# Replacements in a minibinder against an SP-RING-type domain

The target is a metazoan SP-RING-type domain-containing protein.

Target sequence: KRWFQSNNDDSIQQTGILVSLKCPITFKRIQLPARGADCKHIQCFDLQSYLQLNCDRGTWRCPVCNNSAQLEGLEVDQYIWGILSGVNNNKMEVEEITIDPSANWKAHSRETDEEASLSSF

Starting binder sequence: QKKKIIIIIIKLYKKRKGKNIFKLIVADEDDEDGRGRLTASEYSSREEAERASSRRRRRALRRGGRIIKRKKFKNPNIEMEIIIIINEN

In silico complex, binder last:
Amino acid sequence: KRWFQSNNDDSIQQTGILVSLKCPITFKRIQLPARGADCKHIQCFDLQSYLQLNCDRGTWRCPVCNNSAQLEGLEVDQYIWGILSGVNNNKMEVEEITIDPSANWKAHSRETDEEASLSSF
Amino acid sequence: QKKKIIIIIIKLYKKRKGKNIFKLIVADEDDEDGRGRLTASEYSSREEAERASSRRRRRALRRGGRIIKRKKFKNPNIEMEIIIIINEN
């Protein structure tokens, strides 16, 4: 996937990207992850929540980047959807994940990361 | 990896100051762009939209699909239903 790379920037490409599994509209678990076609971020919003927000008199702007995200042209992210399905099927309490440049992912644990760092002393 | 979305069908029926709008928004795996992009079609009646939705659902089921989500949302001005059909294994 191209969301990790920028041909004009070589400074911050080797670590994973932190992605929330919560919708930026409702702050609840994303059910069907979507983005606008012009969005340049991995973060998704929940499709049903977006439709409910915009279907009457919405401006149809992405809640993450504020780019135009018109109804025709929205894209469902099957990669994130697969992750969400797995998280839900295994009843995992994961709110954030890390995705590396090879499209591998792992659950993000802020407390575990902090404890691991301390115990390395 | 063992699951893949075949089709997402969104029925969006909207009432707007004396006018009824019947839209079907679809992302179909068979679309040529392959990006899973939603495209919209508007119909002159609820019955026509329902027939188009049923036709797409039946086609996906014949391709081995299985419905995993069928969720409705309704308020006085808006009726929406989301249907997701996937292929497992």

All structures and binding changes described here are computed predictions, not experimental observations.

## Variant 1

What happens when Ile5Phe and Ile8Val enter the binder's first strand?

Result: Predicted affinity decreases against the starting design, which remains the baseline. Ile5 lies against target Gln78 and Trp81 and hydrogen-bonds to Gln78 through its backbone, whereas Phe5 finds no lasting partner. Position 8 trades target Val76 for Leu32, and binder Ile6 replaces Lys3 against Trp81. This suggests a shifted strand, though either replacement could be responsible.

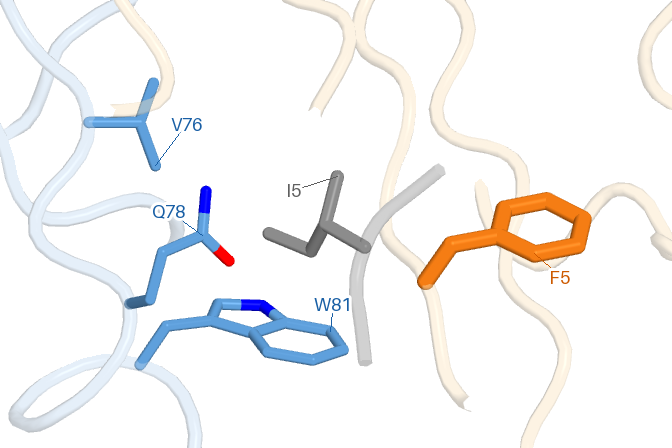
Ile5Phe, with the old side chain gray, the new one orange, and target Val76, Gln78 and Trp81 blue. Only one of the repeated predictions is pictured each time, with dashes for its possible hydrogen bonds; a bond that most other predictions lack is treated as absent in the text.

## Variant 2

How does Ile5Phe fare alongside Ala40Arg in the third strand?

Result: The variant is far less likely to bind, by the model. Ala40 only grazes target Glu72, so arginine might seem to offer a salt bridge. However, the binder cannot be placed reliably, so no new contacts can be read.

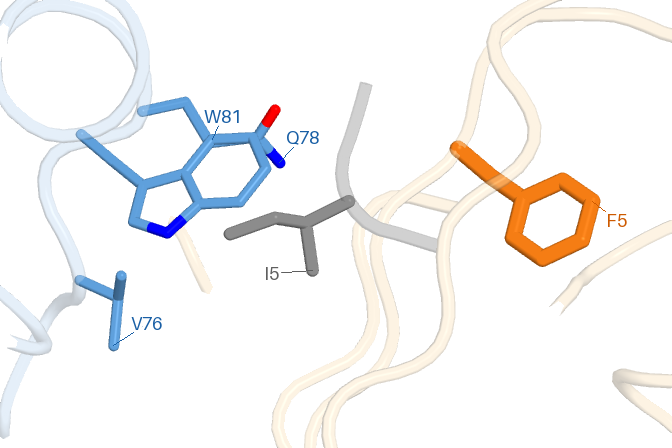
Ile5Phe, overlaid on the baseline pose near target Val76, Gln78 and Trp81.

## Variant 3

What do Arg37Gln, in a binder loop, and Met80Gln, in the fifth strand, do together?

Result: Predicted affinity decreases sharply, and no dependable complex emerges. Arg37 forms a salt bridge with target Glu75, and Met80 rests on target Leu51. Glutamine lacks the charge of the first and the nonpolar character of the second, and either loss may matter.

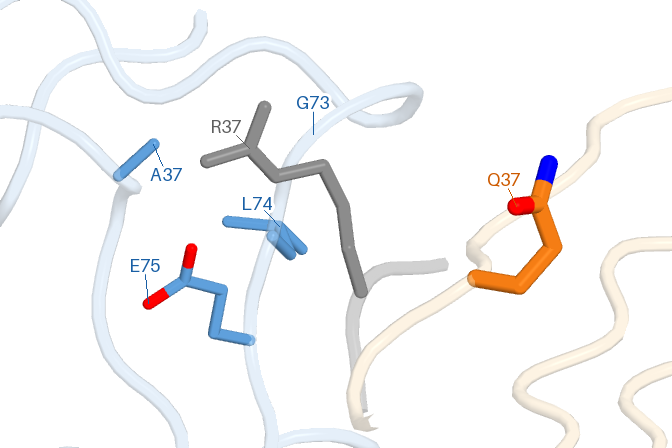
Arg37Gln, overlaid on the baseline pose near target Gly73, Leu74 and Glu75.

## Variant 4

What if the binder carries Arg37Tyr and Ile78Thr?

Result: The pair is predicted to be very harmful, leaving the binder's placement uncertain. Tyrosine cannot keep the salt bridge to target Glu75, and threonine offers less nonpolar surface where the fifth strand meets target Cys55. Both are plausible causes.

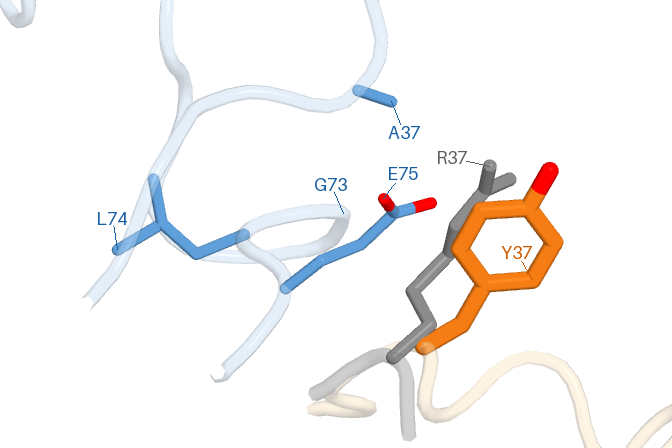
Arg37Tyr, superimposed on the baseline pose beside target Gly73, Leu74 and Glu75.

## Variant 5

How does the binder respond to Ile5Met with Arg37Gln?

Result: By the model, it is much less likely to bind, and its orientation is unresolved. Flexible methionine may brace the strand beside target Trp81 less well than β-branched isoleucine, while the charge facing target Glu75 again disappears.

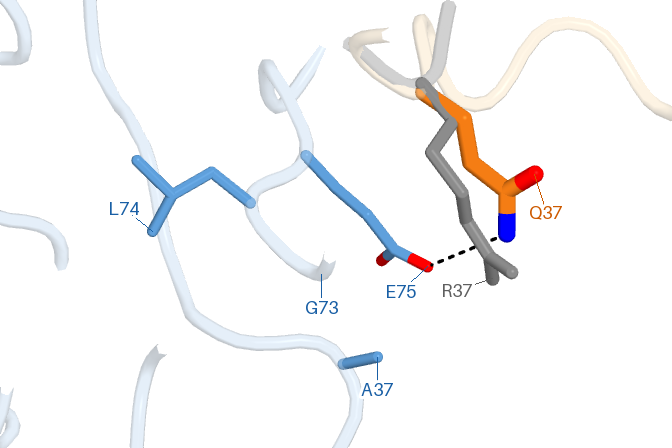
Arg37Gln near target Gly73, Leu74 and Glu75.

## Variant 6

What follows from Lys4Leu in the first strand and Leu38Val in the loop?

Result: Predicted affinity decreases greatly, with no trustworthy bound structure. Lys4 merely brushes target Gln78, but Leu38 nestles against target Leu47 and Leu74 and makes backbone hydrogen bonds with Gly73 and Leu74. The shorter valine may underfill that patch, although its effect is not isolated.

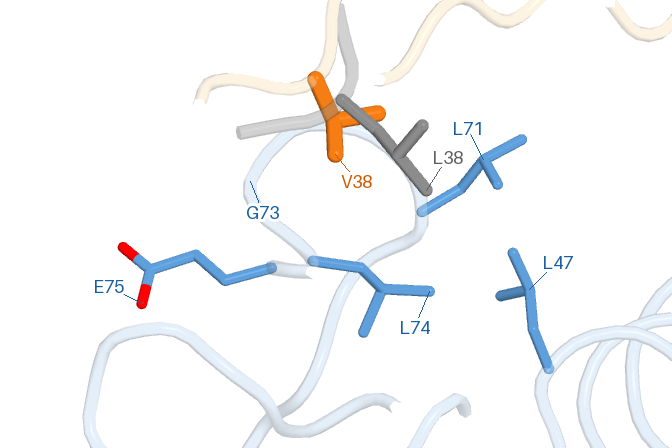
Leu38Val, overlaid on the baseline pose near target Leu47, Leu71, Gly73 and Leu74.

## Variant 7

What does Ile5Trp do alone?

Result: It is predicted to be harmful. Like phenylalanine, tryptophan gives up the contacts with target Gln78 and Trp81, and binder Ile6 meets Trp81 instead. Binder Leu38 also loses its backbone bond to target Gly73. A bulky ring here apparently disturbs the fit well beyond its own position.

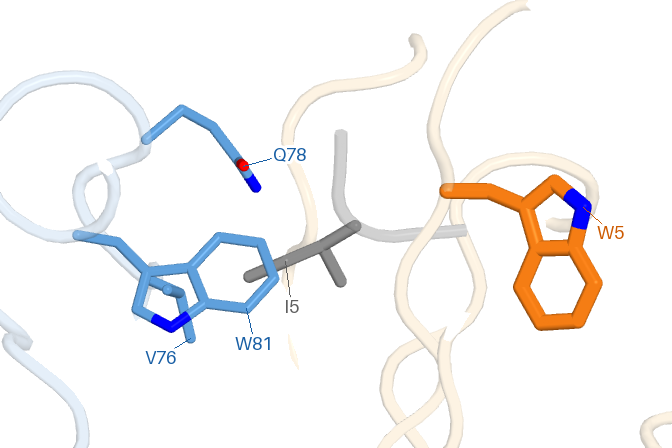
Ile5Trp beside target Val76, Gln78 and Trp81.

## Variant 8

What is the effect of Lys14Ser with Ala27Leu?

Result: The variant is far less likely to bind, by the model, and has no convincing docked position. Serine is probably too short to reproduce Lys14's hydrogen bond to the backbone of target Cys55. Ala27, in the second strand, has no persistent target contact, but leucine could affect the binder's own fold.

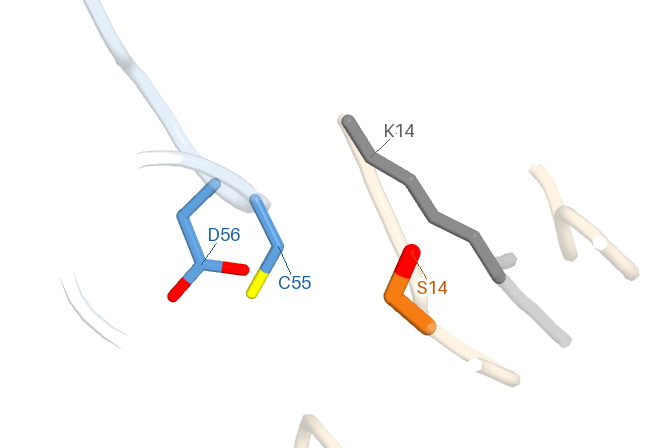
Lys14Ser near target Cys55 and Asp56.

## Variant 9

How do Arg37Trp and Ile82Ser perform together?

Result: Predicted affinity decreases steeply, and the complex is too uncertain to inspect. Tryptophan removes the charge paired with target Glu75, while serine shrinks a fifth-strand side chain that leans on target Gln48. Their shares of the loss cannot be separated.

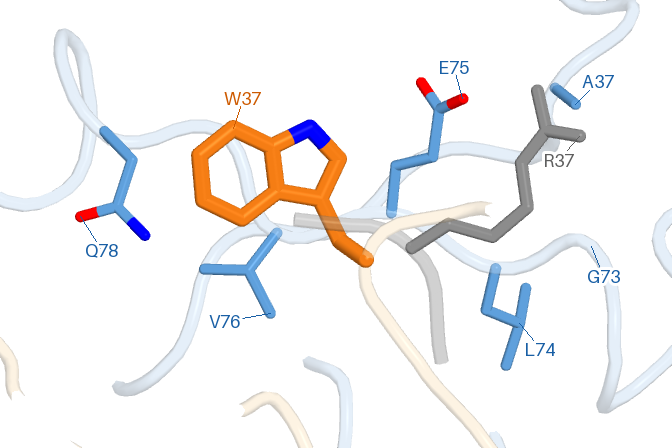
Arg37Trp near target Gly73, Glu75, Val76 and Gln78.

## Variant 10

What about Ala40Glu by itself?

Result: This single replacement is predicted to be very harmful. Ala40 sits near target Glu72, so repulsion between like charges is possible. Arginine also fares badly here, albeit with Ile5Phe, so size may matter too. No reliable structure is available to settle the question.

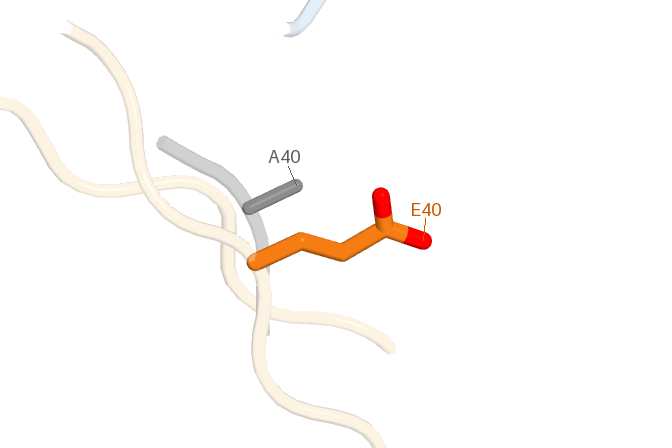
Ala40Glu, with no target residue close enough to draw.

## Variant 11

What happens with Phe73Asn in the fourth strand and Ile82Ser in the fifth?

Result: The model makes binding much less likely and finds no credible arrangement. Phe73 and Ile82 cover target Gln52 and Gln48, respectively. Glutamine has a nonpolar stem beneath its polar tip, so smaller polar partners may sacrifice useful packing.

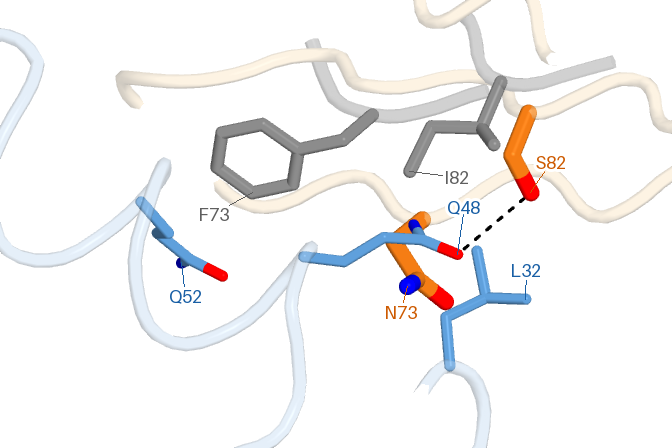
Ile82Ser and Phe73Asn with target Leu32, Gln48 and Gln52.

## Variant 12

How do Ile10Val and Lys71Glu compare with the baseline?

Result: They are predicted to be harmless but bring no clear gain, so neither is kept. Val10 still reaches target Leu51, and position 71 only skims target Gln48 with either charge. Binder Ile5 loses its hydrogen bond to target Gln78 without evident cost.

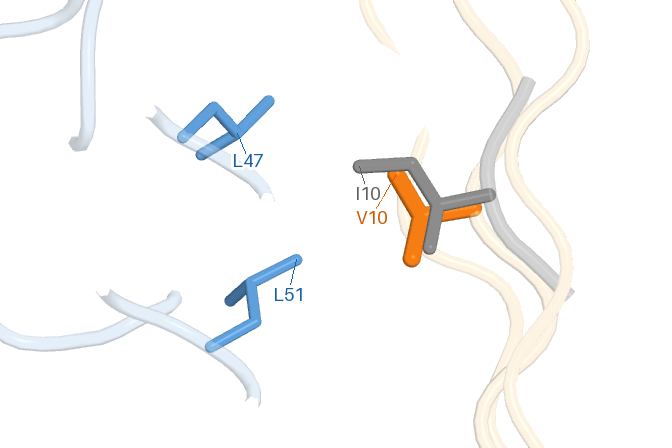
Ile10Val beside target Leu47 and Leu51.

## Variant 13

What do Ile25Tyr in the second strand and Glu47Ser in the binder's helix do?

Result: Predicted affinity increases greatly, and both enter the baseline. Ile25 touches target Leu71, whereas the longer tyrosine spans Leu71 and Glu72. Binder Ile82 also gains contact with target Leu51. The ring's wider coverage is a plausible explanation, but Glu47Ser could contribute indirectly despite having no regular target partner.

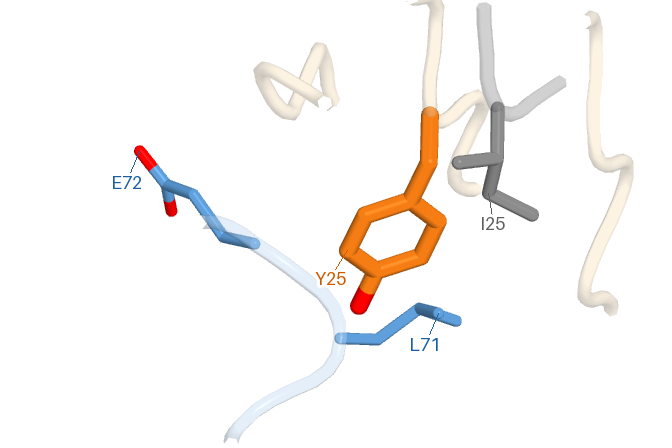
Ile25Tyr with target Leu71 and Glu72.

## Variant 14

Does Arg57Ile, also in the binder's helix, change anything?

Result: It is predicted to be helpful and is carried forward. Neither side chain consistently touches the target, so the contacts do not explain the gain.

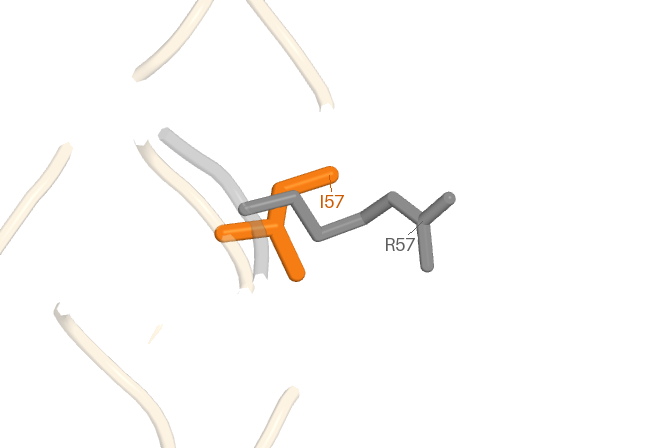
Arg57Ile, with no target residue near enough to show.

## Variant 15

What is the effect of Thr39Lys in the third strand?

Result: Predicted affinity is essentially unchanged, and the baseline stands. Lysine, like threonine, only brushes target Glu72. Placing opposite charges near each other does not guarantee a salt bridge.

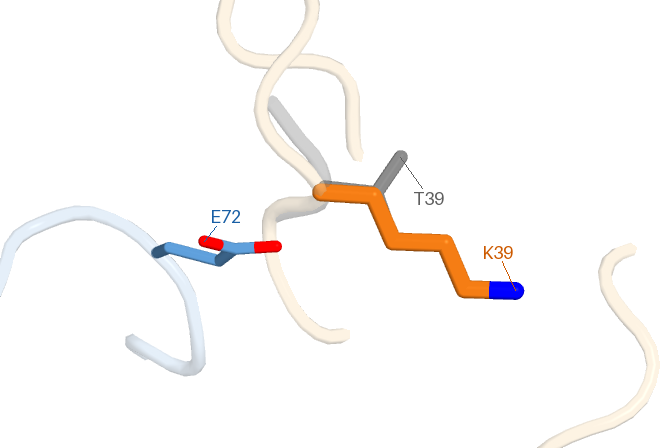
Thr39Lys near target Glu72.

## Variant 16

How does the binder fare with Ile10Trp and Ala40Tyr?

Result: It is far less likely to bind, by the model, so both are dropped. Baseline Ile10 contacts target Leu47 and Leu51, but Trp10 keeps only Leu47. Tyr40 rests on target Glu72, as alanine does in this baseline. Elsewhere, binder Ile5 parts from target Gln78, and binder Arg16 loses its hydrogen bond to the backbone of target Asp56. One or both rings may wedge the surfaces apart.

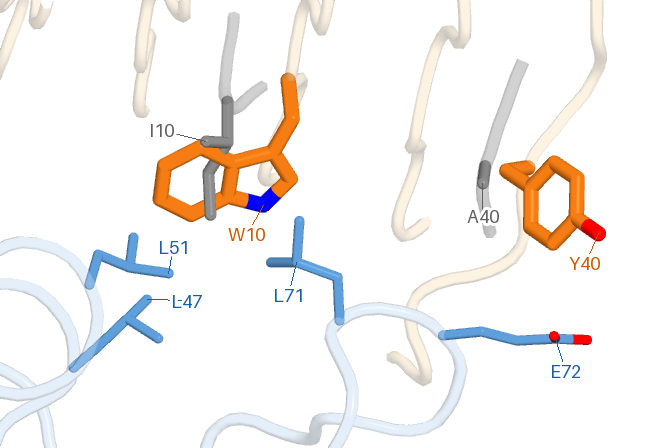
Ile10Trp and Ala40Tyr with target Leu47, Leu51, Leu71 and Glu72.

## Variant 17

What happens when the loop replacement Gly36Leu accompanies Thr39Lys?

Result: Predicted affinity increases, and both join the baseline. Gly36 makes only glancing contact with target Leu74, Glu75 and Val76. Leucine settles against Val76 and Gln78 and restores the starting design's backbone hydrogen bond with Val76. Lys39 still just grazes target Glu72 and is neutral alone, so Gly36Leu probably supplies the gain. Binder Arg16's bond to target Asp56 vanishes here too, suggesting it is dispensable.

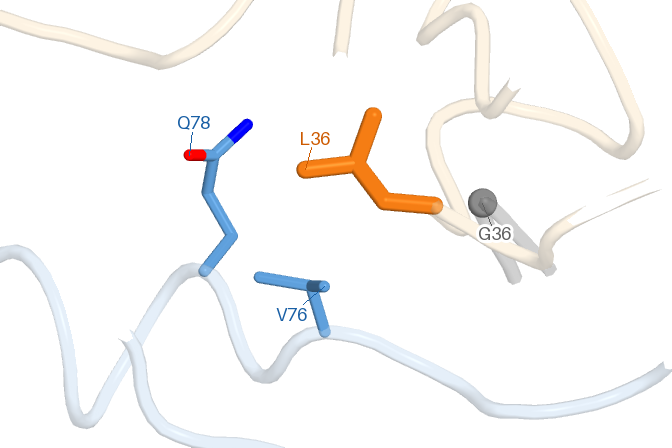
Gly36Leu beside target Val76 and Gln78.

## Variant 18

What does Leu38Ile do in the same loop?

Result: It is predicted to be harmless, with no clear benefit, and is not adopted. Isoleucine preserves the packing against target Leu71 and Leu74 and the backbone bonds with Gly73 and Leu74. Binder Lys4 gains contact with target Gln78, while binder Phe73 leaves target Cys55 and binder Arg37 loses its salt bridge to target Glu75. That bridge thus seems nonessential in this setting.

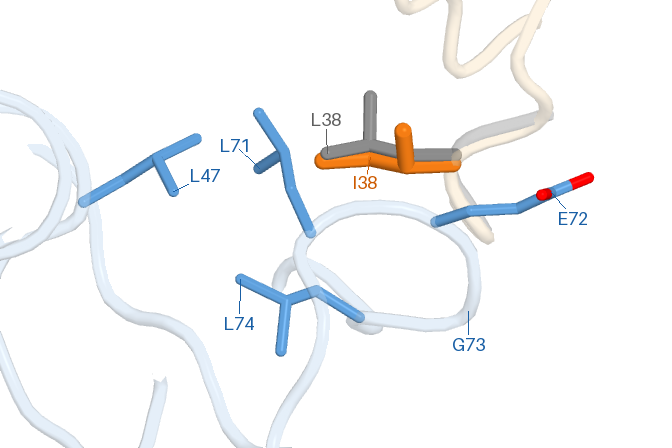
Leu38Ile among target Leu47, Leu71, Glu72, Gly73 and Leu74.

## The final design and what the target wants

The best design is variant 17, which carries Ile25Tyr, Gly36Leu, Thr39Lys, Glu47Ser and Arg57Ile. By the model, it is far more likely to bind than the starting design, and its interface is confidently predicted.

Final binder sequence: QKKKIIIIIIKLYKKRKGKNIFKLYVADEDDEDGRLRLKASEYSSRSEAERASSRRIRRALRRGGRIIKRKKFKNPNIEMEIIIIINEN

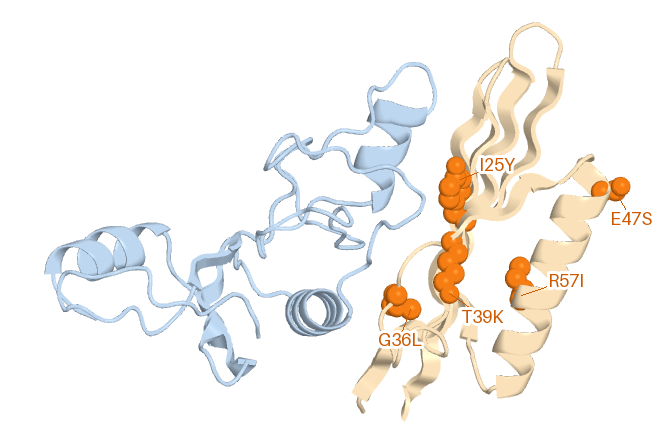
The final complex, with the target pale blue, the binder pale orange and side chains that differ from the start as orange spheres.

The predictions favor a largely nonpolar sheet face. Binder Ile5 and Ile86 meet target Trp81, Ile8 and Ile84 meet target Leu32, and Ile10, Met80 and Ile82 gather around target Leu51. Binder Phe73 and Ile78 cover target Cys55, whose backbone bonds with binder Lys14.

They also favor a binder loop that pairs its backbone with target Gly73, Leu74 and Val76, carrying leucine at 36 and leucine or isoleucine at 38. Binder Arg35 and Arg37 supply positive charge opposite target Glu75. Tyrosine at 25, across target Leu71 and Glu72, is favored together with binder Ser47, and binder Ile57 helps for reasons the contacts do not reveal.

The predictions argue against aromatic rings at binder position 5 and glutamate at 40. On the weaker evidence of paired replacements, they also discourage tryptophan at 10, serine at 14, uncharged residues at 37, valine at 38, other large side chains at 40, and polar residues at 73, 78, 80 and 82.